# Designing a minibinder against heat shock protein family B member 2

A tryptophan near the N-terminus, set among prolines and arginines, is the most distinctive residue of this site on heat shock protein family B (small) member 2. The site also includes a β-strand carrying a cysteine, an arginine and two aromatic residues. All structures and effects described here are computational predictions, evaluated at the binding interface, and none is measured.

Target sequence: PSALRPPSWRDRGASELRLSEGKFQAFLDVSHFTPDEVTVRTVDNLLEVSARHPQRLDRHGFVSREFCRTYVLPADVDPWRVRAALSHDGILNLEAPR

Starting minibinder: LKKKLKAYLQIYDKYDEDDLLKEEYLGEVESHKEKIKLALEVAKKYNLILIELIEEGDYLYFKTEDSPEYGDKDFIIEFREN

The binder's third strand pairs with the target's Cys68 to Val72 stretch. Its first helix lies over target Leu46, Glu48 and Cys68, while its fourth strand meets target Pro6 to Trp9. Every mutation is in the binder, and each design is built on and compared with the running best, initially the starting sequence.

## The paired strand and the target's N-terminal segment

Design 1 is p.Glu52Asn/p.Leu53Val, in the third strand. Glu52 forms a salt bridge with target Arg69 and rests against Tyr71, while Leu53 shares a backbone hydrogen bond with target Thr70. The pair is predicted to bind worse, and no reliable complex emerges. Losing the charge opposite Arg69 is a plausible cause, though valine may contribute.

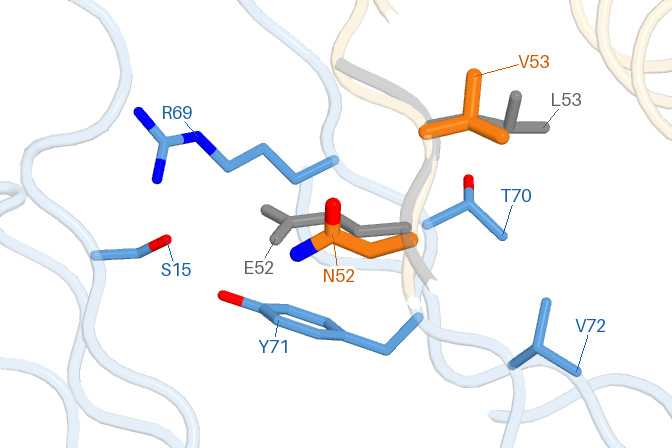
p.Glu52Asn/p.Leu53Val near target Arg69, Thr70 and Tyr71, with old side chains gray, new ones orange and target residues blue. These views use one predicted model apiece and draw its polar contacts as dashes; the text follows the consensus of the predictions, so the two can differ.

Design 2, p.Tyr12Val, replaces a first-strand ring that lies against target Arg5. It is predicted to be neutral. Valine makes no lasting target contact, and binder Glu52 gains a hydrogen bond to target Ser15. The ring's contact appears dispensable.

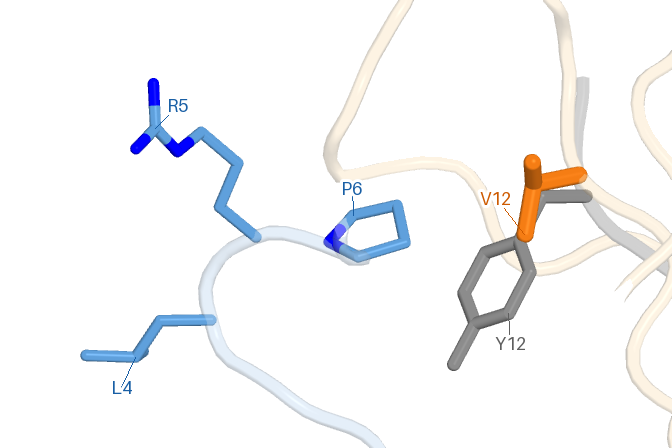
p.Tyr12Val beside target Leu4, Arg5 and Pro6.

Design 3 combines p.Lys14Glu/p.Glu23Ile. Lys14, in a loop, puts a positive charge near target Arg10, while Glu23 in the second strand has no consistent target contact. Predicted binding is about the same. Glu14 packs and forms a salt bridge with Arg10, Ile23 stays clear, and binder Ile76 picks up target Pro6. An exposed ion pair may gain little over the same charges in water.

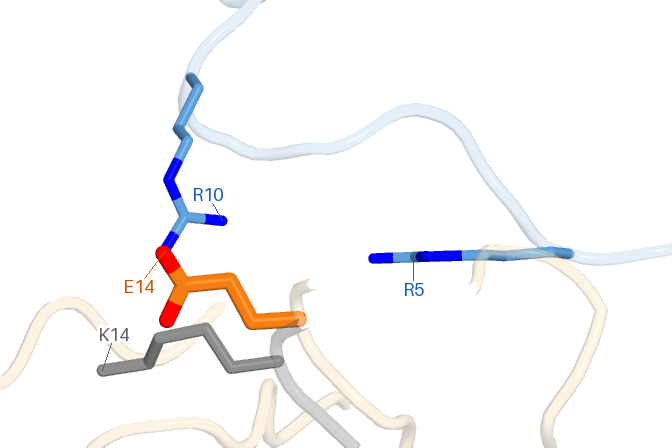
p.Lys14Glu with target Arg5 and Arg10.

Design 4 makes p.Leu53Lys/p.Tyr61Ser. Leu53 pairs with target Thr70, and Tyr61 in the fourth strand covers target Pro7, Ser8 and Trp9, hydrogen bonding to the Pro7 backbone. These mutations are expected to hurt, and the binder's placement becomes uncertain. Serine cannot replace the ring's broad surface, and lysine brings charge to the strand pairing, so either could be responsible.

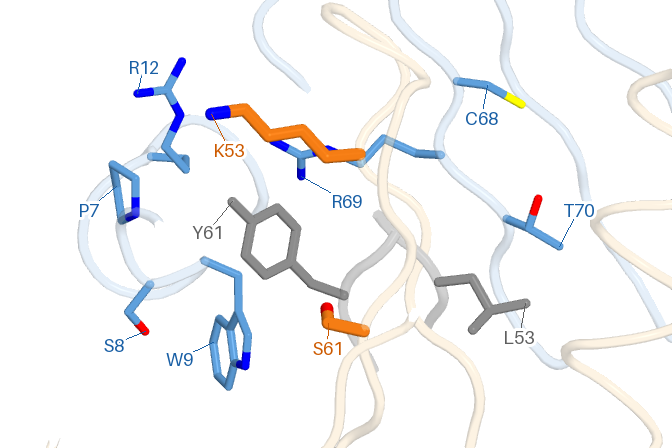
p.Leu53Lys/p.Tyr61Ser overlaid on the running best's pose, with target Pro7, Ser8, Trp9 and Thr70.

## The first helix and the ends of the paired strand

In design 5, p.His32Met/p.Leu50Glu, the helix residue His32 starts out hydrogen bonded to target Glu48 and against Cys68, and the loop residue Leu50 leans on target Val72. The combination is predicted to be deleterious, with no dependable binding geometry. Methionine cannot donate histidine's hydrogen bond and glutamate is a poor partner for valine, which offers two possible explanations.

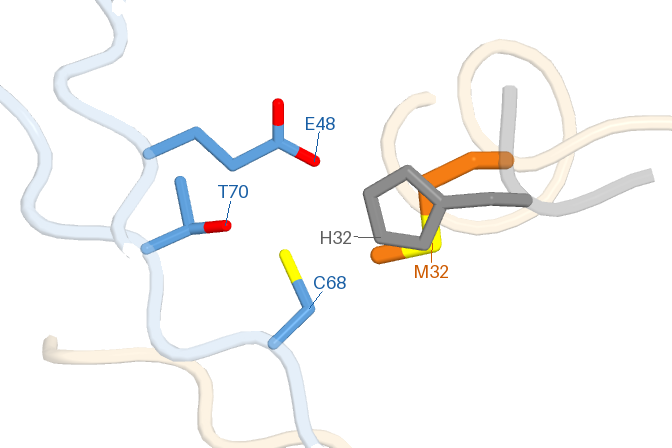
p.His32Met near target Glu48, Cys68 and Thr70.

Design 6 is p.Leu50Phe/p.Glu55Arg. Leu50 touches target Val72, and at the strand's other end Glu55 packs and makes a backbone hydrogen bond with target Cys68. The model predicts worse binding and cannot place the binder with confidence. The ring may be too bulky, or arginine may be unwelcome on an arginine-rich target.

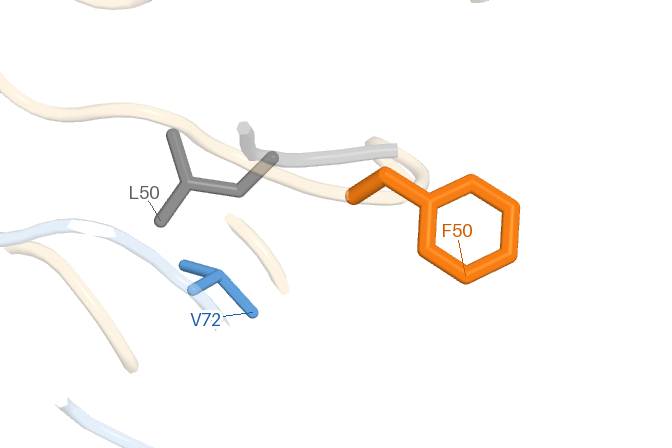
p.Leu50Phe overlaid on the running best's pose, beside target Val72.

Design 7, p.Glu52Lys/p.Ile54Val, alters two neighbors on one face of the strand. Glu52 meets target Arg69 and Tyr71, and Ile54 lies against target Trp9 and Arg69. The pair is predicted to diminish binding, leaving the complex poorly defined. Reversing the charge beside Arg69 is the likelier cause, since the valine removes only a methyl group.

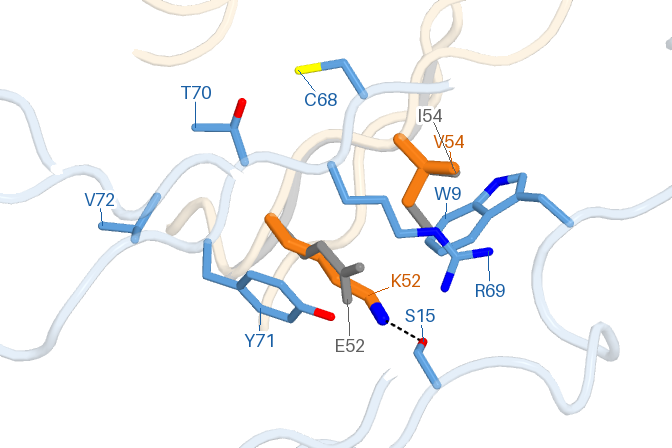
p.Glu52Lys/p.Ile54Val among target Trp9, Arg69 and Tyr71.

Design 8, p.Leu50Phe/p.Glu55Asp, returns to the residues contacting target Val72 and Cys68, respectively. It is predicted to bind worse, again without a trustworthy pose. Keeping the negative charge at 55 is thus not enough. The phenylalanine shared with design 6 is a suspect, but aspartate also tends to suit strands poorly.

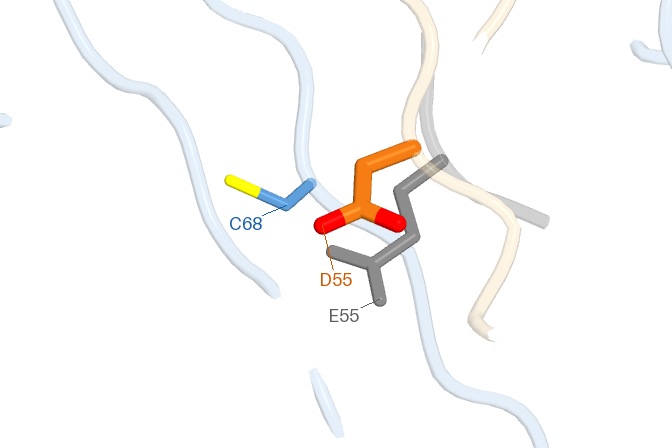
p.Glu55Asp next to target Cys68.

Design 9 introduces p.Ile51Lys/p.Ile54Val. Ile51 makes a backbone hydrogen bond with target Val72, and Ile54 contacts target Trp9 and Arg69. The pair is predicted to be beneficial and becomes the running best. Lys51 keeps the backbone bond and reaches target Leu17, while Val54 retains Arg69 but loses Trp9. Elsewhere, binder Asp74 replaces Lys63 against Trp9, Lys63 approaches the like-charged Arg69, and Lys14 is no longer close to Arg10.

The long aliphatic stem of lysine may supply useful packing, although neither mutation is tested alone. Valine is evidently tolerated at 54 here, which adds to the suspicion of Lys52 in design 7.

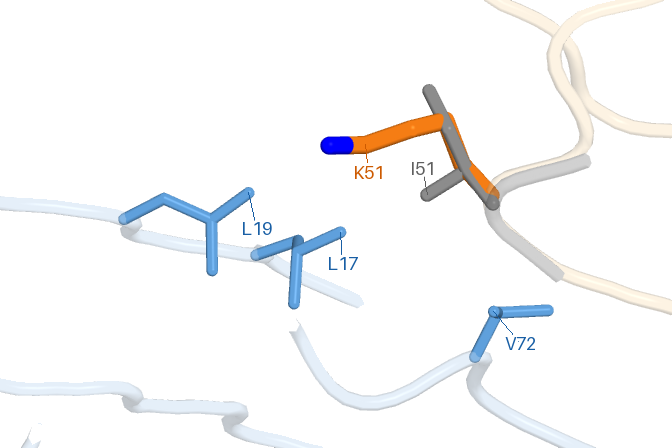
p.Ile51Lys with target Leu17, Leu19 and Val72.

## The binder's loops and the contact with target Glu48

Design 10, p.Leu20Phe, changes a loop residue with no regular target partner. No real change in binding is predicted. Phe20 reaches target Ala3, binder Glu17 settles on Arg5, and binder Tyr12 and Tyr61 hydrogen bond to the backbone of target Leu4 and Pro7, respectively. Extra contacts near the chain's end seem to count for little.

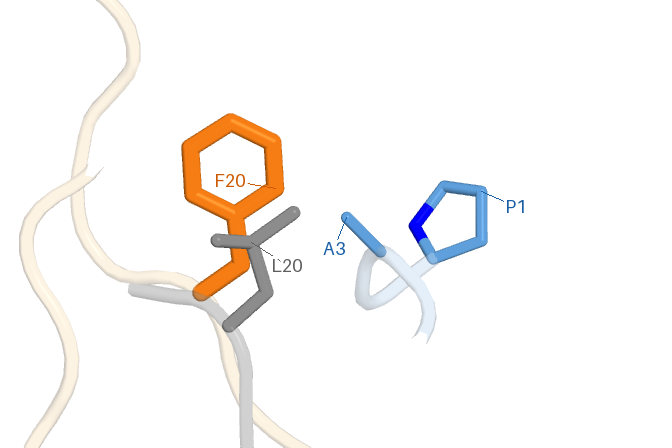
p.Leu20Phe near target Pro1 and Ala3.

Design 11 is p.His32Lys, at the helix residue that hydrogen bonds to target Glu48 and touches Cys68. It is expected to hurt, and no convincing complex forms in the model. Although lysine could in principle pair with Glu48, the site seems to prefer a compact ring that both packs and donates a hydrogen bond. That reading also fits the methionine in design 5.

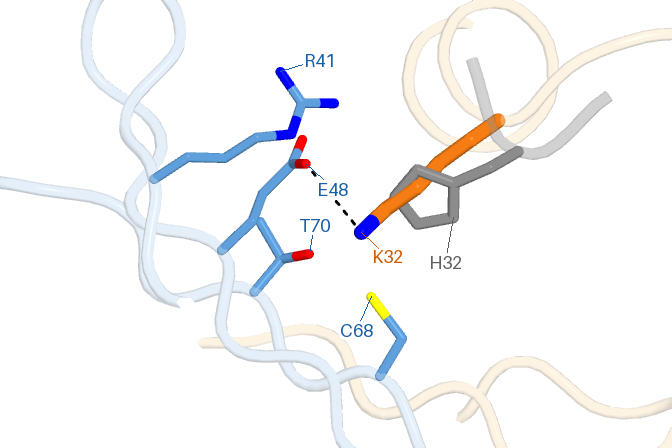
p.His32Lys among target Arg41, Glu48, Cys68 and Thr70.

Design 12, p.Glu17Asn, changes a loop residue that now only grazes target Arg5, Pro7 and Arg10. The predicted effect is neutral. Asn17 packs and hydrogen bonds with Arg5, while binder Asp74 loses Trp9. These changes may offset each other, and a negative charge at 17 appears optional.

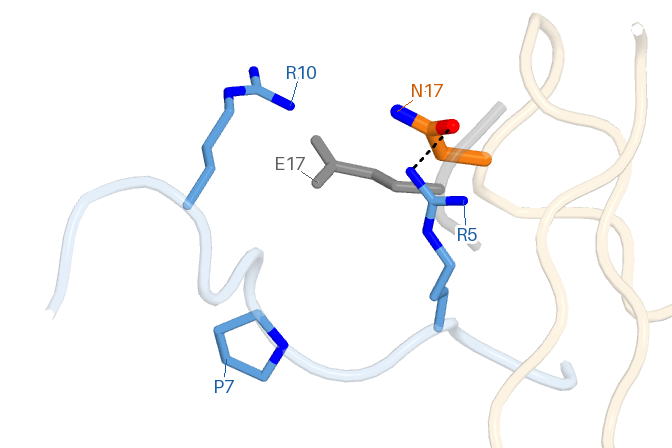
p.Glu17Asn with target Arg5, Pro7 and Arg10.

## The middle of the paired strand and the strands beyond it

Design 13 is p.Leu53Phe, where leucine's contribution is a backbone hydrogen bond to target Thr70. The mutation is predicted to boost binding greatly and joins the running best. Phe53 keeps that bond and adds side-chain packing on Thr70, while binder Lys63 is no longer close to target Arg69. The ring probably covers the threonine and shields the strand pairing from water. The valine and lysine of designs 1 and 4 offer no such flat surface.

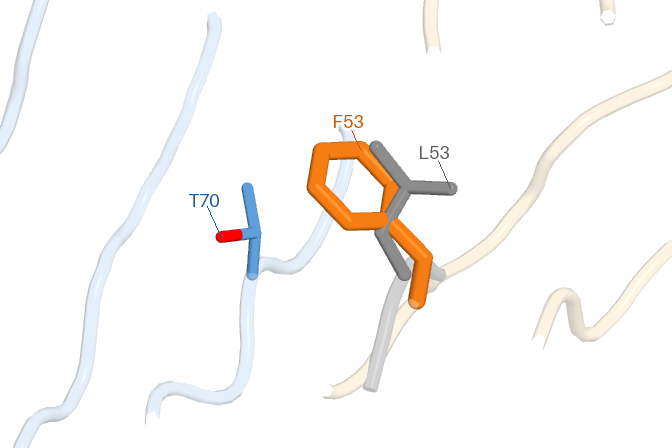
p.Leu53Phe beside target Thr70.

Design 14, p.Glu52Met/p.Glu55Met, replaces two acids. Glu52 engages target Ser15, Arg69 and Tyr71, and Glu55 pairs through its backbone with target Cys68. Far worse binding is predicted, with the binder's position unresolved. Methionine cannot reproduce the salt bridge to Arg69, a loss shared by every replacement at 52, though a role for 55 cannot be excluded.

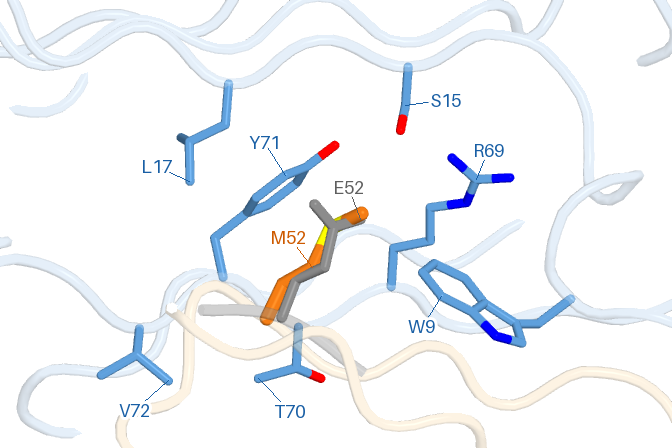
p.Glu52Met surrounded by target Trp9, Ser15, Arg69 and Tyr71.

Design 15 makes p.Asp58Glu/p.Arg80Lys, in a loop and the fifth strand, where neither residue keeps contact with the target. The pair is expected to make little difference. The new side chains also stay off the target, and both preserve charge, which probably explains the tolerance.

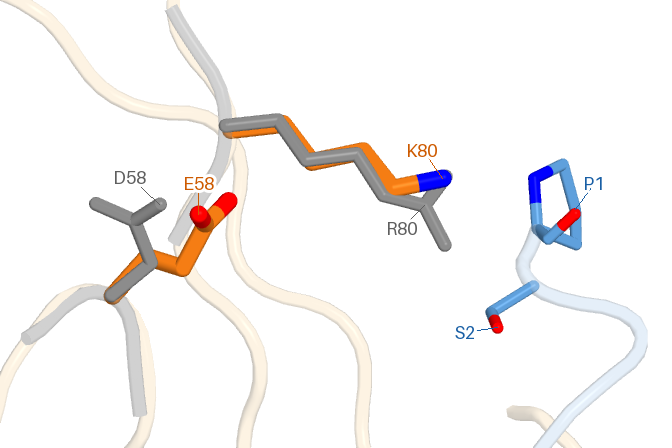
p.Asp58Glu/p.Arg80Lys with target Pro1 and Ser2.

Design 16 is p.Glu55Lys/p.Phe62Asn. Glu55 makes the backbone bond to target Cys68, and Phe62 in the fourth strand has no persistent target contact. The pair is predicted to be strongly deleterious and yields no credible docking arrangement. Removing phenylalanine may weaken the binder's own fold, while lysine may disturb the end of the strand pairing. The two effects cannot be separated.

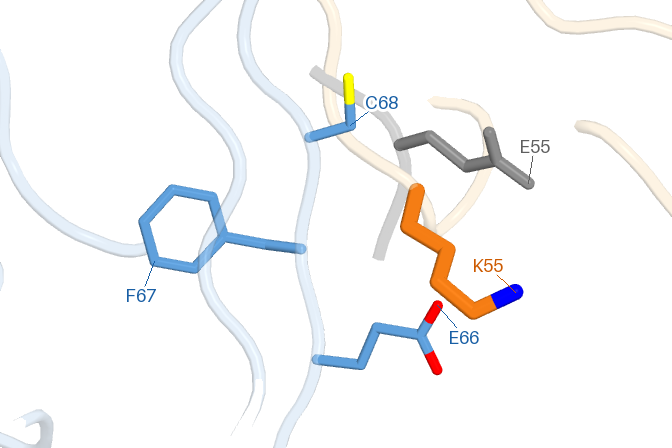
p.Glu55Lys near target Glu66, Phe67 and Cys68.

Design 17 brings p.Gly57Ala/p.Lys63Arg. Gly57 sits in a loop without a target partner, and Lys63 in the fourth strand just brushes target Trp9. The design is predicted to bind much worse, and the binder shifts on the target. Arg63 lies near the like-charged target Arg69, and Ala57 still makes no steady contact. Binder Tyr12 loses Pro6, and His32 loses its packing on Cys68 as Glu55 gains it. Charge repulsion or strain in a turn that needs glycine could account for the result.

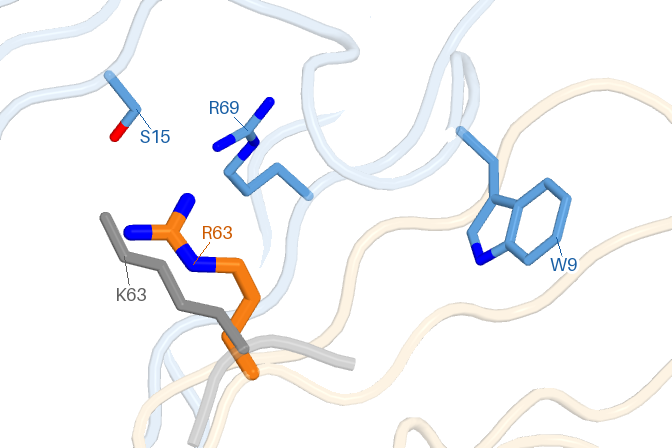
p.Lys63Arg with target Trp9, Ser15 and Arg69.

## The helix over target Leu46 and the loop near target Arg5

Design 18, p.Leu40Glu, changes a helix residue in light contact with target Leu46. It is predicted to diminish binding. Glu40 touches Leu46 just as lightly, so the contacts alone do not explain the loss. A charge beside a hydrophobic surface may be costly, or leucine may help support the helix.

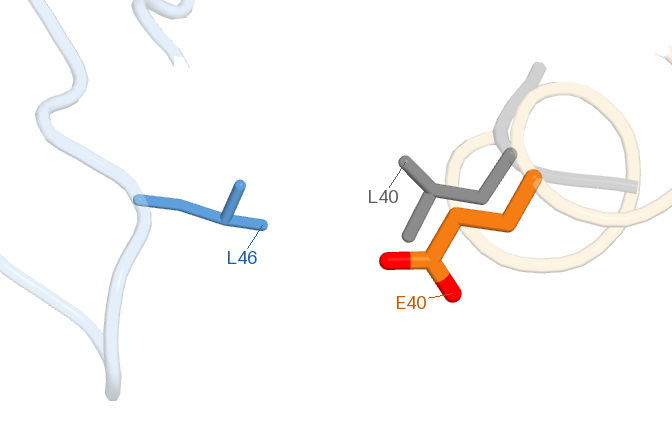
p.Leu40Glu opposite target Leu46.

Design 19 combines p.Glu17Asp/p.Ile36Thr. Glu17 now rests on target Arg5, and Ile36 in the helix skims target Leu46, Glu48 and Thr70. The pair is expected to help and is carried forward. Asp17 makes only glancing contact with Arg5, Ser8 and Arg10, and Thr36 with Leu46 and Glu48. These contacts do not explain the gain, and neither mutation can be credited alone.

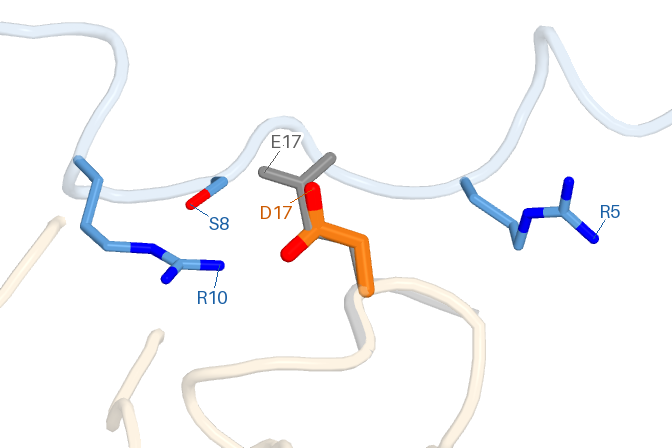
p.Glu17Asp near target Arg5, Ser8 and Arg10.

## The whole interface

The overall best is design 19, carrying p.Glu17Asp/p.Ile36Thr/p.Ile51Lys/p.Leu53Phe/p.Ile54Val. It is predicted to bind far better than the starting minibinder, and its interface is modelled with confidence.

Final sequence: LKKKLKAYLQIYDKYDDDDLLKEEYLGEVESHKEKTKLALEVAKKYNLILKEFVEEGDYLYFKTEDSPEYGDKDFIIEFREN

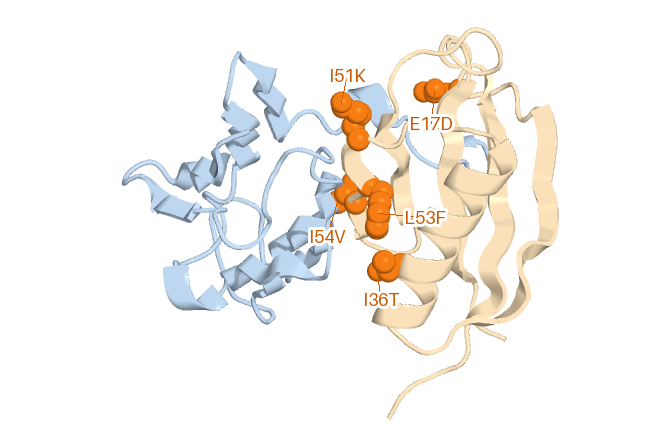
The final complex, with the target pale blue, the binder pale orange and side chains that differ from the start as orange spheres.

The predictions favor a strand whose backbone at binder positions 51, 53 and 55 pairs with target Val72, Thr70 and Cys68. Phenylalanine at 53, packed on Thr70, is the best-supported gain. Lysine at 51 and valine at 54 are favored as a pair, with Val54 meeting target Trp9, Phe67 and Arg69 in the final model. Glutamate at 52 suits Arg69 and Ser15, and binder Glu56 adds a salt bridge to target Arg12.

Around that strand, the models favor histidine at 32 against target Glu48 and Cys68, and leucine at 40 against Leu46. The final design also keeps Leu50 on target Val72, Tyr61 and Lys63 on Trp9, and Tyr59 and Ile76 on Pro6. Aspartate at 17 and threonine at 36 help together in the predictions, but simply adding contacts to the target's N-terminal segment brings no computed gain.

The clearest mutations to avoid are lysine at 32 and glutamate at 40, each predicted to hurt alone. On the weaker evidence of paired mutations, the predictions also favor keeping Leu50, Glu52, Glu55, Gly57, Tyr61 and Phe62, and placing no additional positive side chain close to target Arg69.